The starting design is a 68-residue minibinder that sets three helices and a loop against a largely helical target, the SXP/RAL-2 family protein with an Ani s 5-like cation-binding domain from Panagrolaimus.

Target sequence: MEMKLFVFFIFSTFVASKDLRLTKTIREEDFPFLLDVNEESKKEFTDVLFSWNITLTQKINLLDSWANKQSDGVKKDYEEWKSEVQGFINLMKTLHEKKTANYSAEAKLADQKFFEISQNDELTPQQKCEYFWNLYNFASEKVRNEAKLRSPSSYNCSEPPKFISKTFDIDHD

Starting binder: MKEREEKLLDALLKLIRIYIAFMNDFAGYDEDYFEILYKILLKYLKKNPDIPDSPSDVLKLLKEAVEK

Backbone model:
Amino acid sequence: MEMKLFVFFIFSTFVASKDLRLTKTIREEDFPFLLDVNEESKKEFTDVLFSWNITLTQKINLLDSWANKQSDGVKKDYEEWKSEVQGFINLMKTLHEKKTANYSAEAKLADQKFFEISQNDELTPQQKCEYFWNLYNFASEKVRNEAKLRSPSSYNCSEPPKFISKTFDIDHD
Amino acid sequence: MKEREEKLLDALLKLIRIYIAFMNDFAGYDEDYFEILYKILLKYLKKNPDIPDSPSDVLKLLKEAVEK
Repeated sequence: MEMKLFVFFIFSTFVASKDLRLTKTIREEDFPFLLDVNEESKKEFTDVLFSWNITLTQKINLLDSWANKQSDGVKKDYEEWKSEVQGFINLMKTLHEKKTANYSAEAKLADQKFFEISQNDELTPQQKCEYFWNLYNFASEKVRNEAKLRSPSSYNCSEPPKFISKTFDIDHD
Repeated sequence: MKEREEKLLDALLKLIRIYIAFMNDFAGYDEDYFEILYKILLKYLKKNPDIPDSPSDVLKLLKEAVEK
């Protein structure tokens, strides 16, 4: 147990170090279909993708509409990208069931509420931020530690976190 | 081993970045999940000489491993 926890902590530190670059620099190369569109179309896509006040359902509809205006090649690459995202969403749902199977009843309930908010495609990012703060603040320290709950990265839910507003900033190599 | 590990990590991080961007998941709630997925990939690497070289291949591997 102790050795597994120590190794896990080291991996978390390593992954967190990579995540600092990731969370500050969501890169253009992560969206290969954007390399083949003009700057105006690229801005239209990113404005929708990072919108703070639309629901996921609205985002999907707007992004699909954007893709329908592009060349066949761009649309094909977008659909493949979307399929990867949907596959990862489904993976997170399956992982959630396995991760929480052995939680205490209190921790399982808290995690379930966080996960339901995370996966609710009828919420805006601002609404999710507000609900996450509420749930985090009402959870006991014991429950926070068991379920590894984390507060939102933004203290002001009316604004996106700074690392989101710096999307496509230069990656340092 | 380090070069192969970096390739797996880079593919996973690409999946994570597109997931975060798409879902607008900015709370950090899901970082524990990402760490679990990374551990699964490291376990796979120790048992297999071949590495997935794309996000799609990494995703397929992770789906199979998690569903077990």

The binder's first helix brings Ile18, Tyr19, Phe22 and Met23 to a hydrophobic surface around the target's Trp81, Val85 and Ile89. Its second and third helices cover the target's Phe88, Leu91 and Leu95. All structures and binding effects here are computed, not measured.

The first mutant changes binder Asp32 to Glu and Lys63 to Val. Asp32 forms salt bridges with target Lys99 and Lys148, while Lys63 rests against target Gly87. What the pair produces, by prediction, is essentially unaltered binding. Glu32 keeps only the Lys148 bridge and Val63 meets target Leu91, apparently an even exchange. The starting design stays.

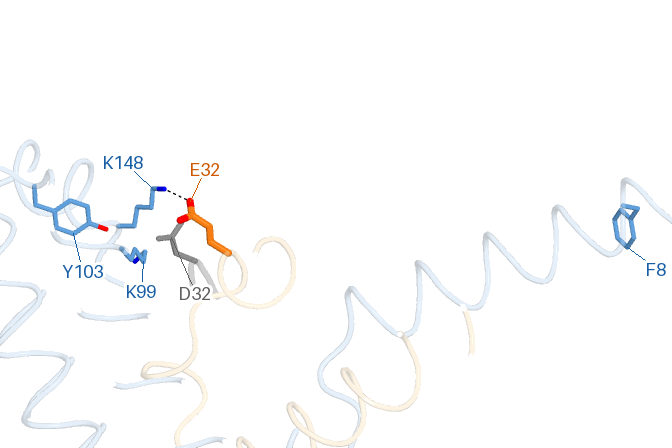
Asp32 to Glu near target Lys99 and Lys148, with the old side chain gray, the new one orange and target residues blue. The close-ups each come from a single predicted structure, whose polar contacts are dashed; the text follows the consensus of the predictions, so the two can differ.

Another mutant changes Lys14, which grazes target Asp30, to His, and the salt-bridging Asp32 to Gly. Introducing both increases predicted affinity, making this the best design so far. His14 hydrogen-bonds to target Asp30 and Glu84, while Gly32 has no lasting contact. The compact imidazole may suit these carboxylates better than a flexible lysine, though neither mutation can be credited alone.

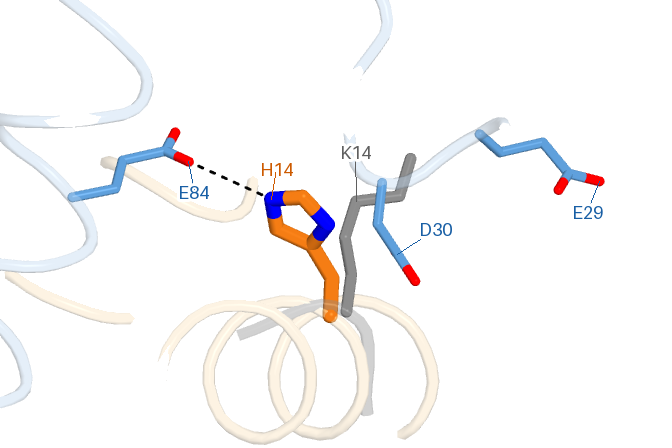
Lys14 to His near target Asp30 and Glu84.

In the third helix, Ser56 to Gly removes a hydroxyl from a residue hydrogen-bonded to target Glu84. The mutant should bind about as avidly as the best design so far, which is retained. Gly56 only skims Glu84, suggesting that the bond contributes little.

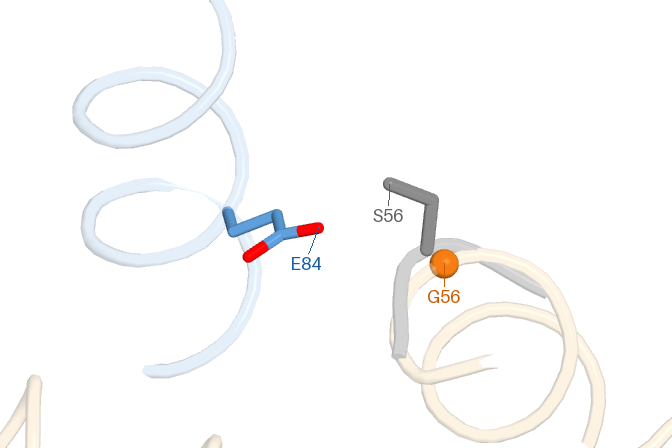
Ser56 to Gly beside target Glu84.

Asp10 to Glu lengthens a first-helix residue that has no consistent target contact. Under this mutation, computed affinity holds steady. Glu10 likewise finds no partner, probably explaining the indifference, and Asp stays.

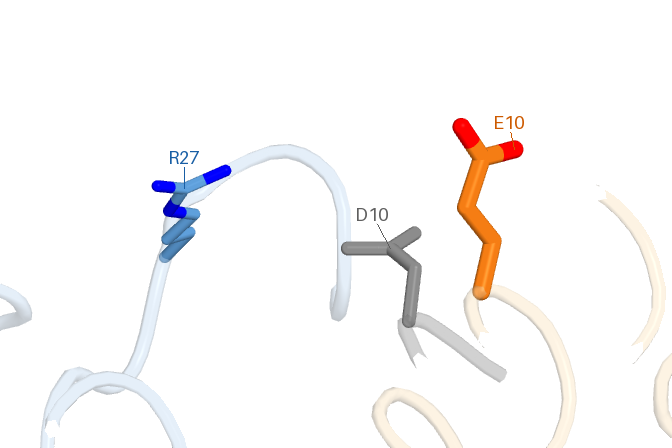
Asp10 to Glu, with target Arg27.

Tyr38 to Asn replaces a second-helix ring lying against target Phe11. The predicted verdict is neutral for binding. Asn38 only brushes target Phe11 and Phe14, so the aromatic contact seems dispensable. The mutation is not kept.

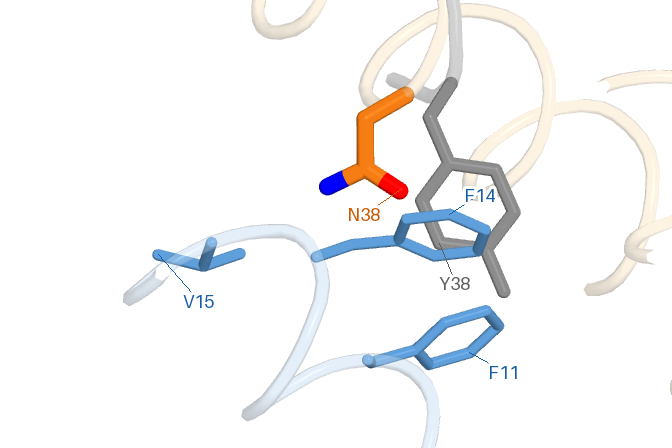
Tyr38 to Asn near target Phe11, Phe14 and Val15.

Arg17 to Gln alters a first-helix residue that touches target Asp30 and hydrogen-bonds to the backbone of target Thr25. The modelled result is much the same binding. Gln17 makes only glancing contacts and the binder shifts, with Asn24 gaining a hydrogen bond to target Lys59, perhaps in compensation. Arg17 stays.

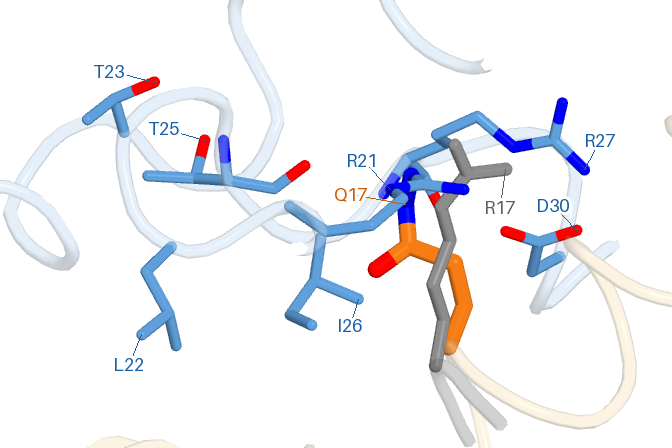
Arg17 to Gln near target Thr25, Ile26, Arg27 and Asp30.

The next mutant changes Ile18 to Asp and Phe22 to Tyr. Ile18 contacts target Asp30, Trp81, Glu84 and Val85, and Phe22 nestles among target Leu56, Ile60, Val85 and Ile89. Introducing the pair leaves predicted affinity about unchanged, and neither is kept. Asp18 hydrogen-bonds to Trp81 but sits near the like-charged Glu84, and binder His14 loses its hydrogen bonds as the pose shifts. Tyr22 preserves most of the ring's contacts, which may help the interface absorb the change.

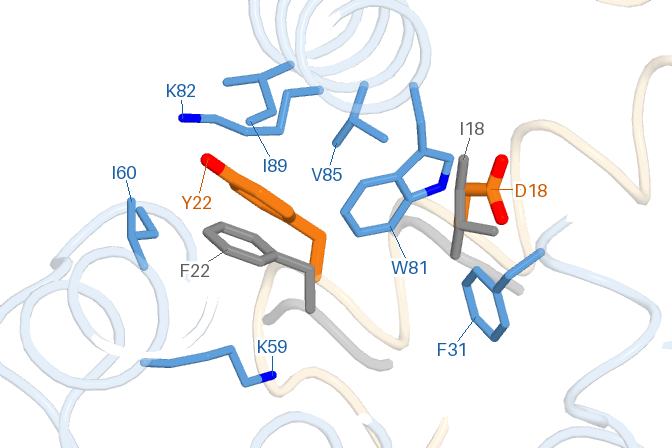
Ile18 to Asp and Phe22 to Tyr among target Lys59, Ile60, Trp81, Val85 and Ile89.

Gly32 to Arg puts a long, positive side chain where there is no regular target contact. The mutant should bind with much the same avidity as the best design so far. Arg32 forms a salt bridge with target Asp111 and hydrogen-bonds to the backbone of target Ala147 and Lys148. Desolvating and ordering the arginine may cancel these gains. Gly32 stays.

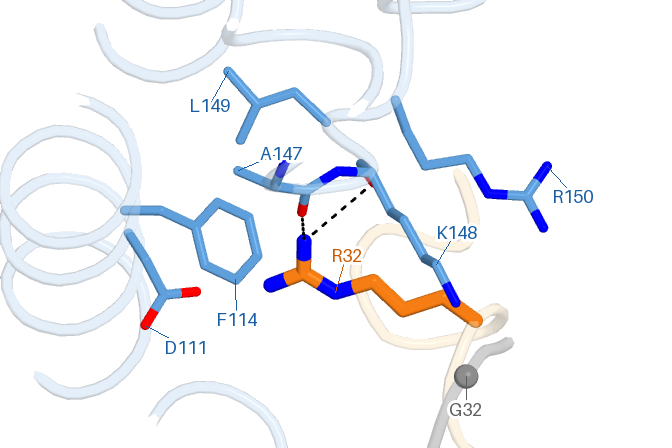
Gly32 to Arg near target Asp111, Ala147 and Lys148.

Ile40 to Glu, at a position without sustained target contact, is combined with Ser56 to Val, at the hydrogen bond to target Glu84. Expected affinity stays level. Glu40 finds no partner and Val56 scarcely reaches Glu84, again suggesting that the serine's bond is optional. Neither is carried forward.

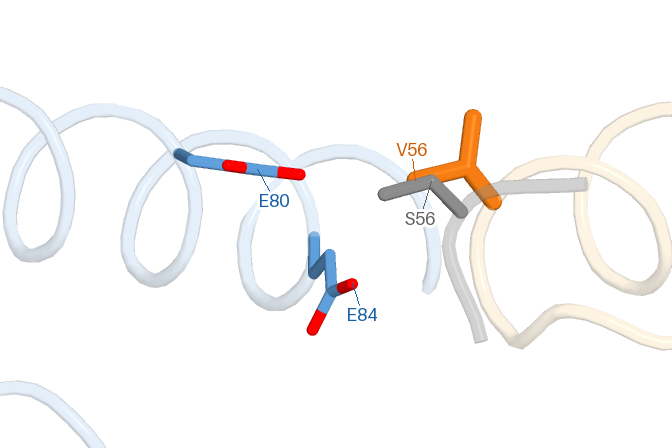
Ser56 to Val near target Glu80 and Glu84.

In the loop, Asp25 to Leu replaces a residue that hydrogen-bonds to target Ser118, forms a salt bridge with target Lys128 and lies against target Phe132. The predicted verdict is stabilizing for binding, and this becomes the best design so far. Leu25 gives up both polar interactions but stays against Ser118 and Phe132. A hydrocarbon side chain probably suits the aromatic ring better than a carboxylate that must shed water there.

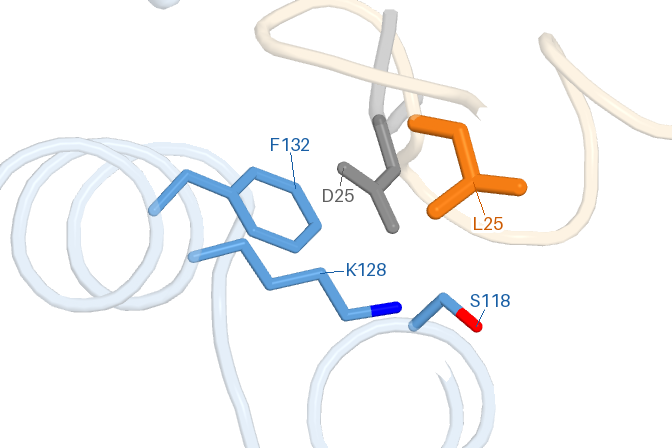
Asp25 to Leu among target Ser118, Lys128 and Phe132.

A further mutant changes His14, hydrogen-bonded to target Asp30 and Glu84, to Lys, and Pro55, at the edge of contact with Glu84, to Lys. What these produce is far weaker predicted binding, and both are dropped. No reliable binding arrangement emerges, so contacts cannot explain the loss. The starting design tolerates Lys14, which casts some suspicion on losing the rigid proline, but neither change is isolated.

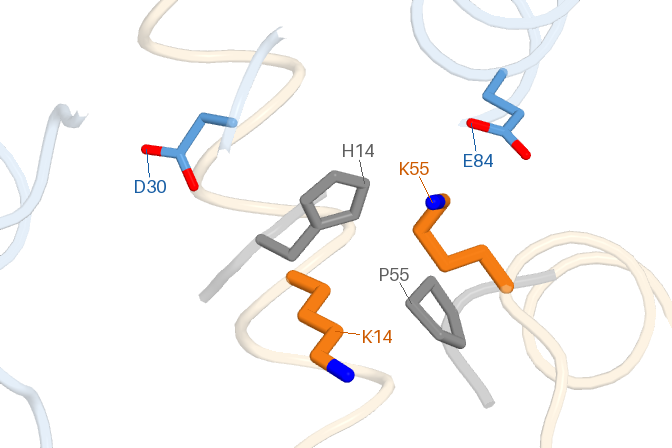
His14 to Lys and Pro55 to Lys, with target Asp30 and Glu84.

Asn24 to Gly strips a loop residue that hydrogen-bonds to target Lys59 and the backbone of target Ile54, and touches target Pro125 and Lys128. Introducing it leaves computed affinity essentially unchanged. Gly24 retains only faint contacts, so the amide's bonds may be worth little more than those it makes with water. Asn24 stays.

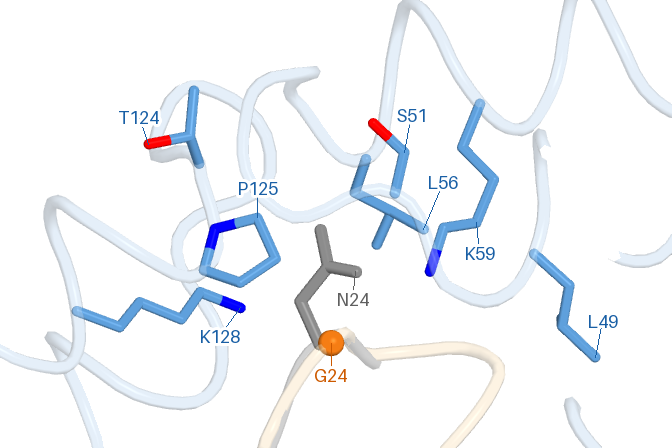
Asn24 to Gly near target Lys59, Pro125 and Lys128.

Phe26 to His is paired with Glu67 to Arg. Phe26 sits among target Phe50, Trp52, Pro125 and Ile164, whereas Glu67 just reaches target Thr94 and Lys98. The mutant should bind less avidly than the best design so far, and is set aside. It docks differently, with His26 against target Leu56 and Ile89 and Arg67 grazing Lys98. Losing a hydrophobic anchor is a plausible cause, although the arginine may contribute.

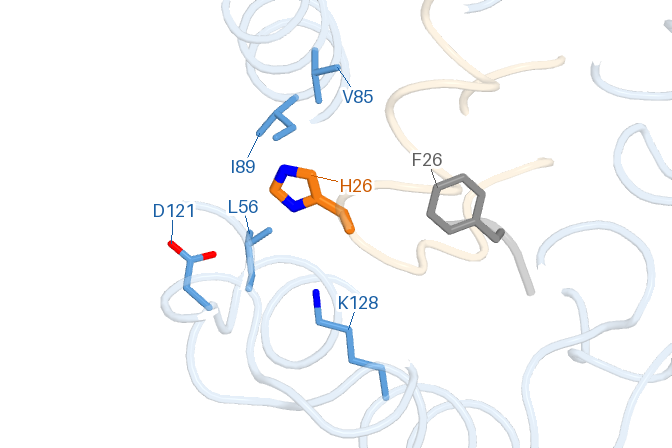
Phe26 to His near target Leu56, Ile89 and Lys128, with the earlier binder overlaid on the mutant's pose.

Ile18 to Leu, beside target Asp30, Trp81, Glu84 and Val85, comes with Tyr38 to Leu, at a position now lacking persistent target contact. Under these mutations, predicted affinity goes down sharply, and neither is kept. The binder shifts, Leu18 trades Asp30 and Trp81 for target Phe88, and binder His14 loses Asp30. Leu38 has no partner. Altered branching may disturb the fit, but earlier mutants tolerate Asp18 and Asn38, so the contacts do not account for so large a loss.

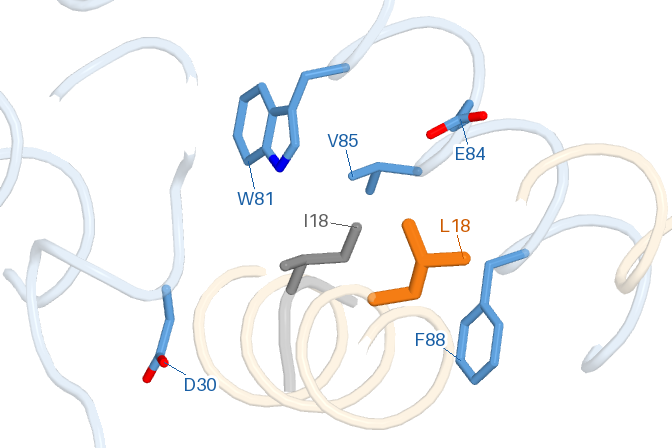
Ile18 to Leu among target Asp30, Trp81, Glu84, Val85 and Phe88.

Ile20 to Phe enlarges a residue in marginal contact with target Thr23, while Glu35 to Tyr replaces a salt-bridge partner of target Lys148. The computed verdict is destabilizing for binding, and both are discarded. Phe20 finds no stable contact, and Tyr35 lies against target Phe11 and Leu20. The lost charge pair may matter, though the added bulk could also be responsible.

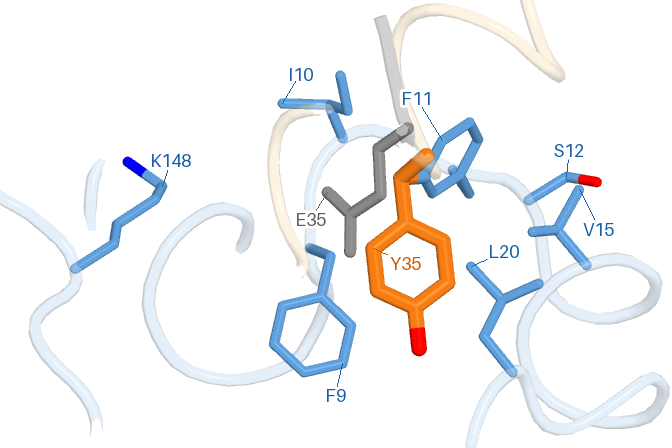
Glu35 to Tyr near target Phe11, Leu20 and Lys148.

The best design overall carries Lys14 to His, Asp25 to Leu and Asp32 to Gly. It is predicted to bind better than the starting design, through a confidently modelled interface.

Final binder: MKEREEKLLDALLHLIRIYIAFMNLFAGYDEGYFEILYKILLKYLKKNPDIPDSPSDVLKLLKEAVEK

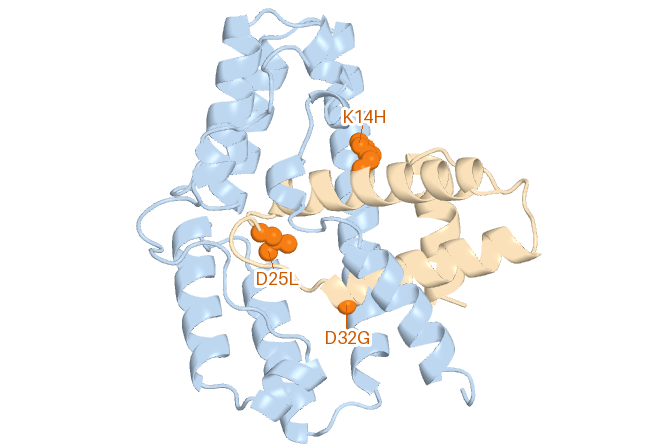
The final complex, with the target pale blue, the binder pale orange and side chains that differ from the start as orange spheres.

The predictions favor a broad hydrophobic interface. Binder Ile18, Tyr19, Phe22 and Met23 cover the target's Trp81, Val85 and Ile89 region, while Tyr33, Phe34, Leu37, Leu59, Leu62 and Val66 cover its Phe88 to Leu95 stretch, though most of these go untested. In the binder's loop, the clearest preference is Leu over Asp at position 25, against target Phe132. More tentatively, the predictions favor a hydrophobic ring at 26, His at 14 (together with Gly32) facing target Asp30 and Glu84, and an acid at 35 facing target Lys148.

Polar contacts from binder positions 17, 24, 32 and 56 appear optional. The combinations to avoid, by prediction, are above all Lys14 with Lys55 and Leu18 with Leu38, followed by His26 with Arg67 and Phe20 with Tyr35.